The target is a NinX family phage protein from Paraburkholderia: MYVDELKGAWLDYWVGRAEGDSNLKMPLESAPDRKYSSDAALAKPIIDRQRIYIGSICDAELGNQSIACIGETDGRHLPLSADCFCLGDTDLEAAMRCYVYRTYGPDVA

The starting antibody Fv: VH: EVQLVQSGAEVKKPGASVKVSCEASGYRFALYLINWVRQATGQGPEWMGWMTLSSGSTGYAQKFQGRVTLTGDTSISTAYMELSSLRSEDTAVYYCARAPKFVDGEQLNYFSLWGRGTLVTVSS VL: DIVMTQSPSILSASVGDRVTITCRASQTIDDRLAWYQQKPAEAPKLLIYKASNLQSGVPSRFSGSGSGTEFTLTISSLQPDDFGIYYCQQGELDSPNFGQGTKVEIK

Modelled complex:
């Protein structure tokens, strides 16, 4: 499962895995307990701790999307040499994909 | 680690074509451009064009339009530069170089990561 | 076609010197300028982007300034590792052309 394709419950699951959440279950048919990708109160501590930088893009191919990255930066610009940044329909989706990517790489089993 | 791995040196005769490869690993293709830049001995770098591995979109420098073709194969994460109708003045080191599509929300072209270069020698 | 012109072509300097290199664009490019360092037999290395932003991993003795048509790269205290050729480059997506280079060599 590619991190670029994680949405909703599956994204929340893998963020929960990265956070070490207890009693975490695959979201095959039930809603996830902690909705990291849609709940700012859950996502903000991760964003702050990991120093995730969030911006936006407008592109003819990619459309309007949020972009997030972790990397060495001056705090004002996206890192040109960053190895892990992600897109999302929302800031939280992009940020949480970026965290999962940093933790597990581009593909989660 | 992000890497751009280029194919080895080539020796060609005038009138031939050369195809240089650049294997691009460790990053998200949709967010970056692959550029091709050449440099003859004692000269400054010369930009040839860009492409996006994710979509196959390209942009070419005017001076190379019609002679250079940029292609890619996403299944093996590889970009290609083919230069046709080679002449002795095409002797140069050919670099692939990565640029983020966006800097502060603008589409700009700054070459933040470079391959090691591929020497192409054109001689009879 | 925007022409990027560097001065000087060659600059002789000693370790510890303050070094300034100038790049001029034939038309305004706002802040869309990068600086590169190239050592013999190596690819260029990005130092500065958008006129004044230091690339990650580049020593703080490097700085860039300018906008419009005139730009400078400054090395506050030249180190042995800083000898080489420096290039400016306009950052336009479809016309990212380079200046002719400035060689910084041991005096």

The site includes the target's strand residues Ile57, Ile67, Phe85 and Leu87, one loop bearing Asp59, Glu61 and Leu62, another bearing His77, Leu78 and Leu80, and the helical Asp4 and Tyr101. Antibody residues are marked heavy or light; all others belong to the target. Numbering is sequential along each chain. Structures and binding outcomes alike are computed, not measured. Each variant is compared with its parent, the best design so far.

Problem: Predict how leucine in place of heavy Tyr27 and tryptophan in place of heavy Tyr32 affect complex formation.

Solution: It is predicted to be essentially unaffected. Neither the starting antibody nor this CDR-H1 variant can be placed reliably on the target, so there are no contacts to compare. The parent stays.

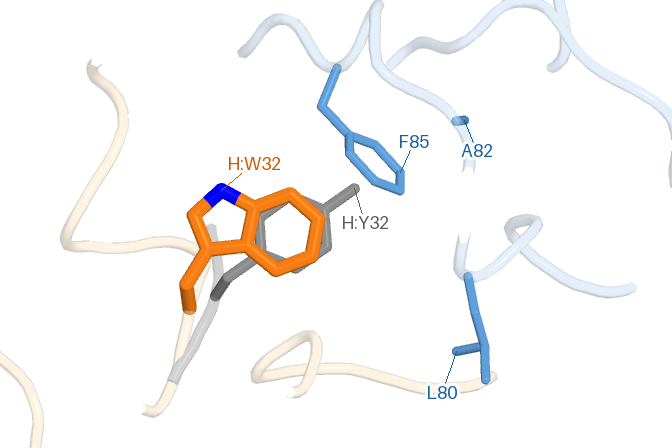
Tryptophan (orange) in place of heavy Tyr32 (gray), with target Leu80, Ala82 and Phe85 (blue). The close-ups each come from a single predicted structure, whose polar contacts are dashed; the text goes by what most predictions agree on, which may be fewer bonds.

Problem: Is lysine in place of heavy Arg28, with phenylalanine in place of heavy Pro100, an upgrade?

Solution: Yes, a large predicted upgrade, and this becomes the parent. A defined complex now emerges. Heavy Lys28 in CDR-H1 forms a salt bridge with Asp4, hydrogen-bonds to the Phe85 backbone and rests against Tyr101. Heavy Phe100 in CDR-H3 nestles among Ile67, Leu78, Leu80 and Phe85, a hydrophobic cluster suited to an aromatic ring. Either mutation, or both, could drive the gain.

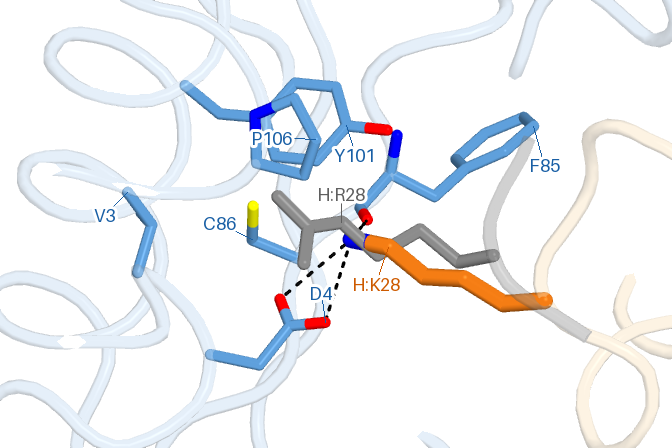
Lysine in place of heavy Arg28, with target Asp4, Phe85 and Tyr101.

Problem: Good or bad for binding: asparagine in place of heavy Phe100 and isoleucine in place of heavy Phe102?

Solution: Very bad, by prediction. In the parent, heavy Phe102 lies against Ile57, Asp59 and Leu62. With both CDR-H3 rings gone, no reliable complex remains, probably because a small polar amide and a branched aliphatic side chain cannot cover the same nonpolar surface.

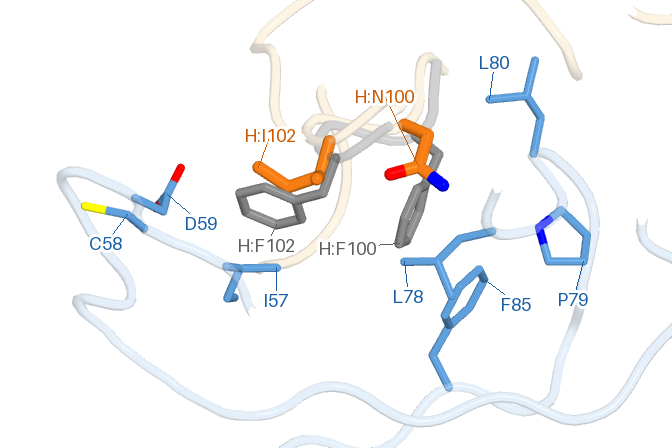
Asparagine in place of heavy Phe100 and isoleucine in place of heavy Phe102, with target Ile57, Leu80 and Phe85.

Problem: In what direction, if any, do tryptophan in place of light Tyr49 and isoleucine in place of light Asn53 move binding?

Solution: Upward, in the model, and both are carried forward. Light Tyr49, a framework residue, touches Leu80 and hydrogen-bonds to the Leu78 backbone. Tryptophan gives up that bond but spans Leu80 and His77. Light Ile53 in CDR-L2 meets His77, as the asparagine does. Light Lys50 also reaches His77, and heavy Arg98 gains a hydrogen bond to Ser81. Fuller enclosure of the histidine may explain the benefit.

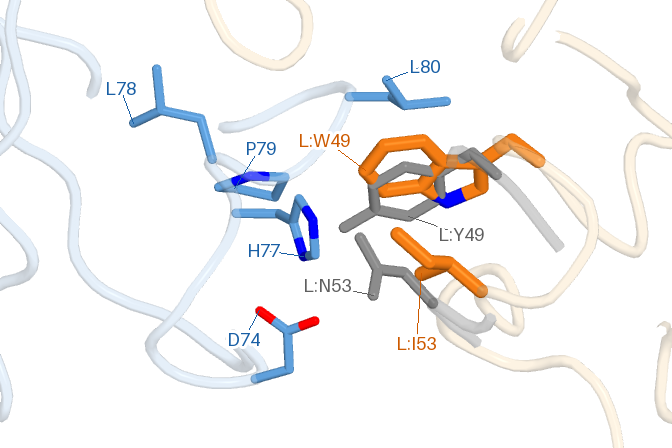
Tryptophan in place of light Tyr49 and isoleucine in place of light Asn53, with target His77, Leu78 and Leu80.

Problem: Predict the effect of isoleucine in place of heavy Phe100 and threonine in place of heavy Val103.

Solution: Complex formation is predicted to be disfavoured. Isoleucine retains Leu80 and Phe85 but misses Ile67 and Leu78, suggesting too short a reach. Heavy position 103 only grazes the target either way. Heavy Ala30 also parts from Leu62, and heavy Arg98 from Ser81.

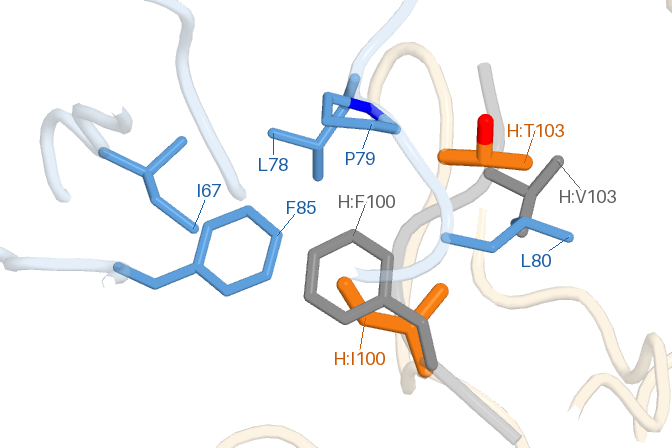
Isoleucine in place of heavy Phe100 and threonine in place of heavy Val103, with target Ile67, Leu78, Leu80 and Phe85.

Problem: Does phenylalanine in place of heavy Tyr32, with tyrosine in place of heavy Phe102, upgrade the parent?

Solution: No, it is a large predicted downgrade. Heavy position 32 still touches Phe85. Heavy Tyr102 hydrogen-bonds to Asp59 and the Cys58 backbone but leaves Leu62, while heavy Gln107 loses its bond to Asp59. New hydrogen bonds may not repay the contacts they displace.

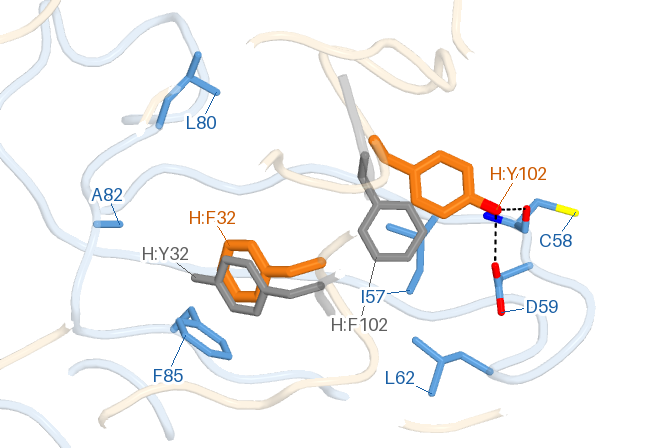
Phenylalanine in place of heavy Tyr32 and tyrosine in place of heavy Phe102, with target Cys58, Asp59, Leu62 and Phe85.

Problem: Good or bad: valine in place of heavy Phe100 and proline in place of heavy Asp104?

Solution: Very bad for predicted binding. Valine falls short of Ile67 and Leu78. Proline removes the aspartate's hydrogen bond to His77 and may also constrain CDR-H3 awkwardly.

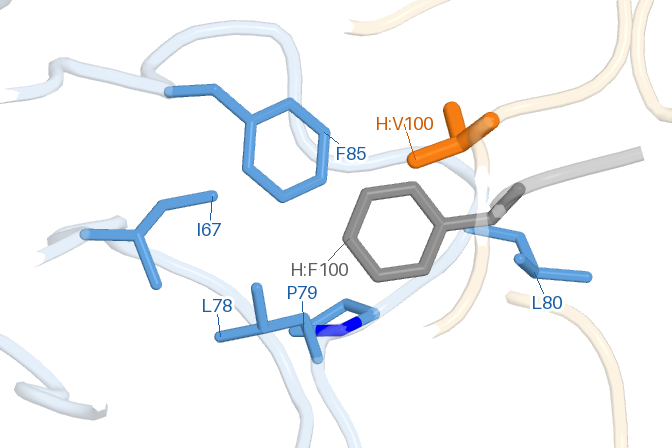
Valine in place of heavy Phe100, with target Ile67, Leu78, Leu80 and Phe85.

Problem: Which way, if any, does binding move with isoleucine in place of heavy Phe100 and tyrosine in place of light Trp49?

Solution: Sharply downward, as modelled. Isoleucine keeps just Leu78 and Phe85. Tyrosine regains the Leu78 backbone bond, but light positions 49 and 50 both lose His77. Packing seems to thin under both chains at once.

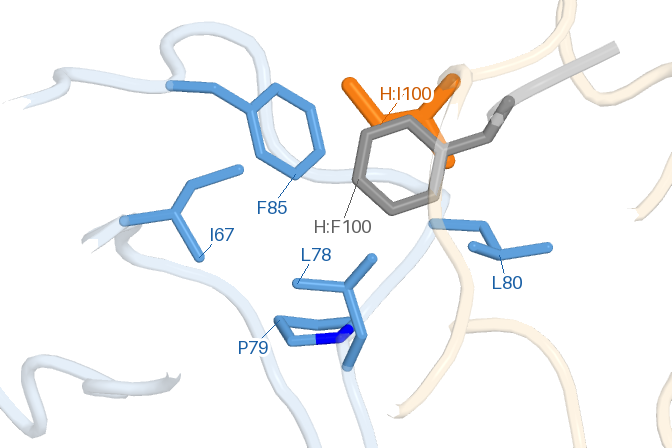
Isoleucine in place of heavy Phe100, with target Ile67, Leu78, Leu80 and Phe85.

Problem: Predict the outcome of valine in place of heavy Ala30 and arginine in place of heavy Phe102.

Solution: The complex is predicted to be less favoured. Valine keeps Leu62 and adds Glu61. Arginine, however, makes no salt bridge with Asp59 and merely brushes Ser56, Ile57 and Cys58. Its flexible, charged side chain appears a poor substitute for the ring.

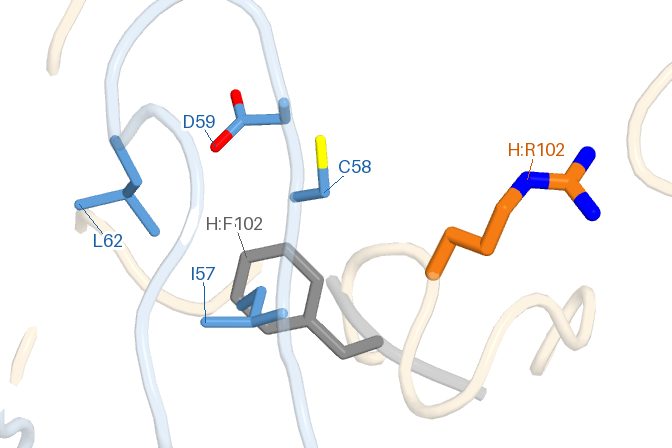
Arginine in place of heavy Phe102, with target Ile57, Asp59 and Leu62.

Problem: Is methionine in place of heavy Tyr32, with leucine in place of heavy Phe102, an upgrade?

Solution: No, the prediction is a steep downgrade. The parent's rings meet Phe85 and the surface around Ile57, respectively; without them, the antibody's placement becomes uncertain. Both replacements are hydrophobic, so ring shape probably matters at one position or both.

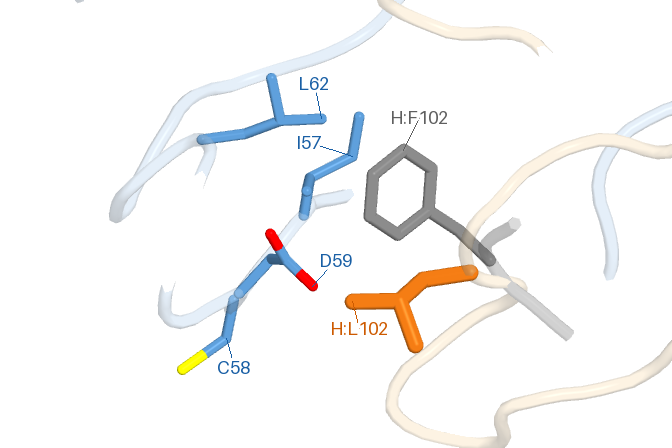
Leucine in place of heavy Phe102, with target Ile57, Asp59 and Leu62.

Problem: Good or bad for binding: threonine in place of heavy Ser54 and tyrosine in place of heavy Phe102?

Solution: Bad, the model suggests. In CDR-H2, threonine loses serine's hydrogen bond to Glu61. Tyrosine again bonds to Cys58 and Asp59, and heavy Gln107 again releases Asp59. The two may compete for that partner, though neither tyrosine variant isolates the effect.

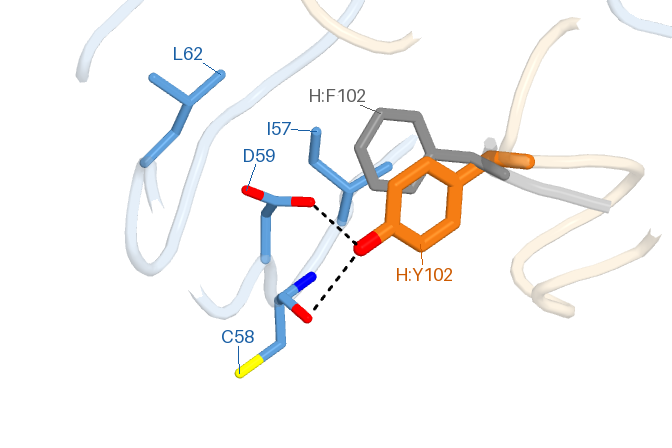
Tyrosine in place of heavy Phe102, with target Ile57, Cys58 and Asp59.

Problem: In what direction, if any, do phenylalanine in place of heavy Leu31 and lysine in place of heavy Tyr110 move binding?

Solution: Far downward, by prediction. Heavy Phe31 keeps Phe85 and Leu87 and adds Leu62. But lysine scarcely reaches Leu80, which the tyrosine covers, and heavy Phe100 loses Leu80 and Ile67. Uncovering Leu80 plausibly outweighs the added contact.

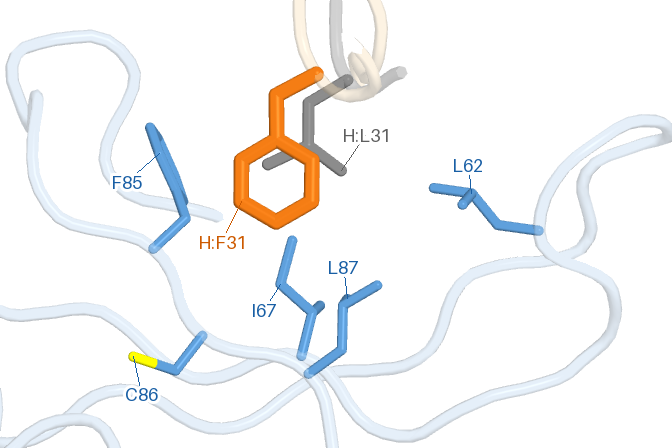
Phenylalanine in place of heavy Leu31, with target Leu62, Phe85 and Leu87.

Problem: Predict what glycine in place of heavy Ser55 and tyrosine in place of light Trp49 do to complex formation.

Solution: It is predicted to be strongly disfavoured. Heavy position 55 only skims Glu61 before and after. Tyrosine keeps Leu80, but light positions 49 and 50 again lose His77. This points toward the value of tryptophan's larger ring, although glycine could also loosen CDR-H2.

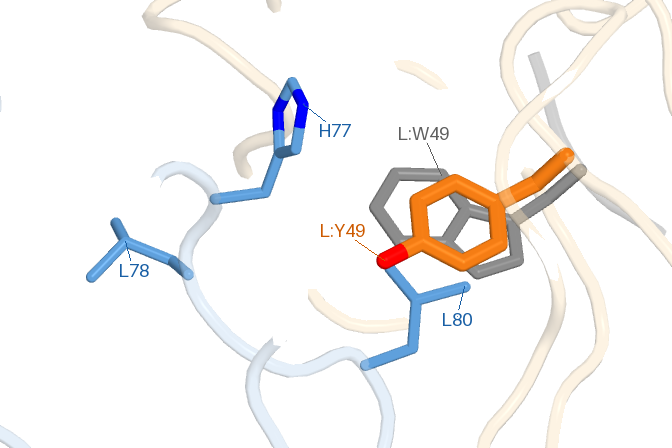
Tyrosine in place of light Trp49, with target His77, Leu78 and Leu80.

Problem: Is serine in place of heavy Thr52, with aspartate in place of heavy Ser112, an upgrade?

Solution: Yes, it is a predicted upgrade and becomes the parent. Heavy position 52 still grazes Glu61, and heavy position 112 in CDR-H3 still meets Leu80. Heavy Tyr32 trades its Phe85 contact for a hydrogen bond to the Leu80 backbone. Heavy Phe100 leaves Ile67 and heavy Arg98 releases Ser81, so neither contact seems essential. These shifts do not clearly explain the gain.

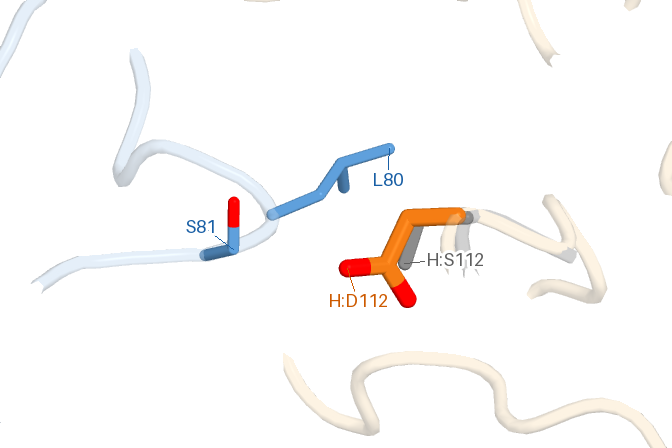
Aspartate in place of heavy Ser112, with target Leu80 and Ser81.

Problem: Good or bad: leucine in place of heavy Ala30 and tyrosine in place of heavy Lys101?

Solution: Very bad for modelled binding. Heavy Lys101 forms salt bridges with Asp59 and Glu61, whereas neutral tyrosine hardly touches Asp59. Heavy position 30 shifts from Leu62 to Phe85 and Leu87, and heavy Ser54 loses its Glu61 bond. Lost charge pairing is a likely contributor.

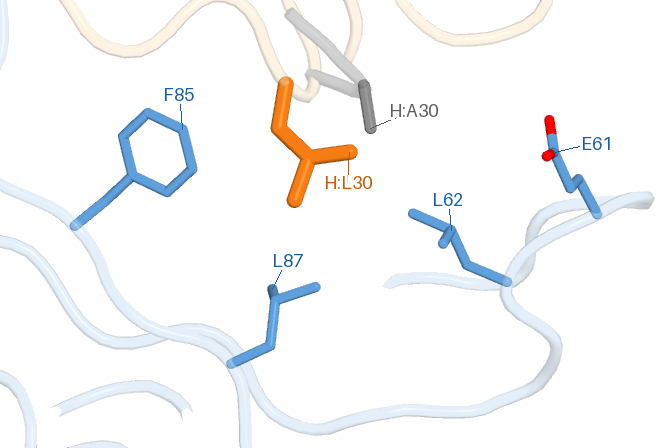
Leucine in place of heavy Ala30, with target Glu61, Leu62, Phe85 and Leu87.

The best design carries heavy Lys28, Ser52, Phe100 and Asp112 with light Trp49 and Ile53. Its interface is confidently modelled, and it is predicted to bind far better than the start: VH: EVQLVQSGAEVKKPGASVKVSCEASGYKFALYLINWVRQATGQGPEWMGWMSLSSGSTGYAQKFQGRVTLTGDTSISTAYMELSSLRSEDTAVYYCARAFKFVDGEQLNYFDLWGRGTLVTVSS VL: DIVMTQSPSILSASVGDRVTITCRASQTIDDRLAWYQQKPAEAPKLLIWKASILQSGVPSRFSGSGSGTEFTLTISSLQPDDFGIYYCQQGELDSPNFGQGTKVEIK

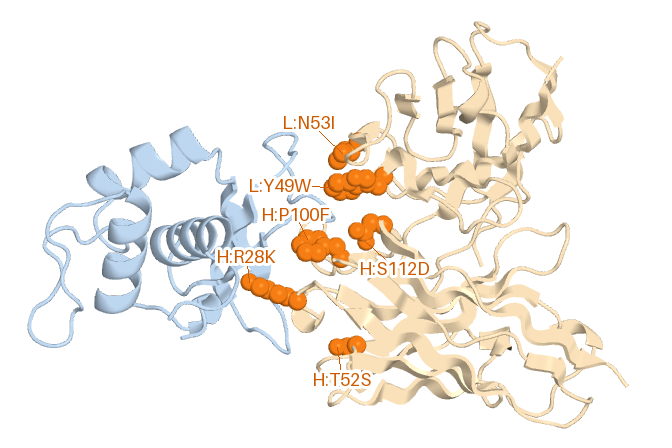
The final complex, with the target pale blue, the antibody pale orange and side chains that differ from the start as orange spheres.

The predictions favour aromatic rings on three target patches: heavy Phe100 on Leu78, Leu80 and Phe85; heavy Phe102 on Ile57 and Leu62; and light Trp49 on Leu80, beside light Lys50 and Ile53 on His77. They also favour positive charges facing the target's acids, with heavy Lys28 at Asp4 and heavy Lys101 at Asp59 and Glu61, supported by hydrogen bonds from heavy Tyr32, Ser54 and Gln107.

They discourage smaller side chains at heavy 100, replacing phenylalanine at heavy 102 even with tyrosine, returning to tyrosine at light 49, removing the charge at heavy 101, and uncovering Leu80. Because the mutations come in pairs, each of these single-position preferences remains an inference.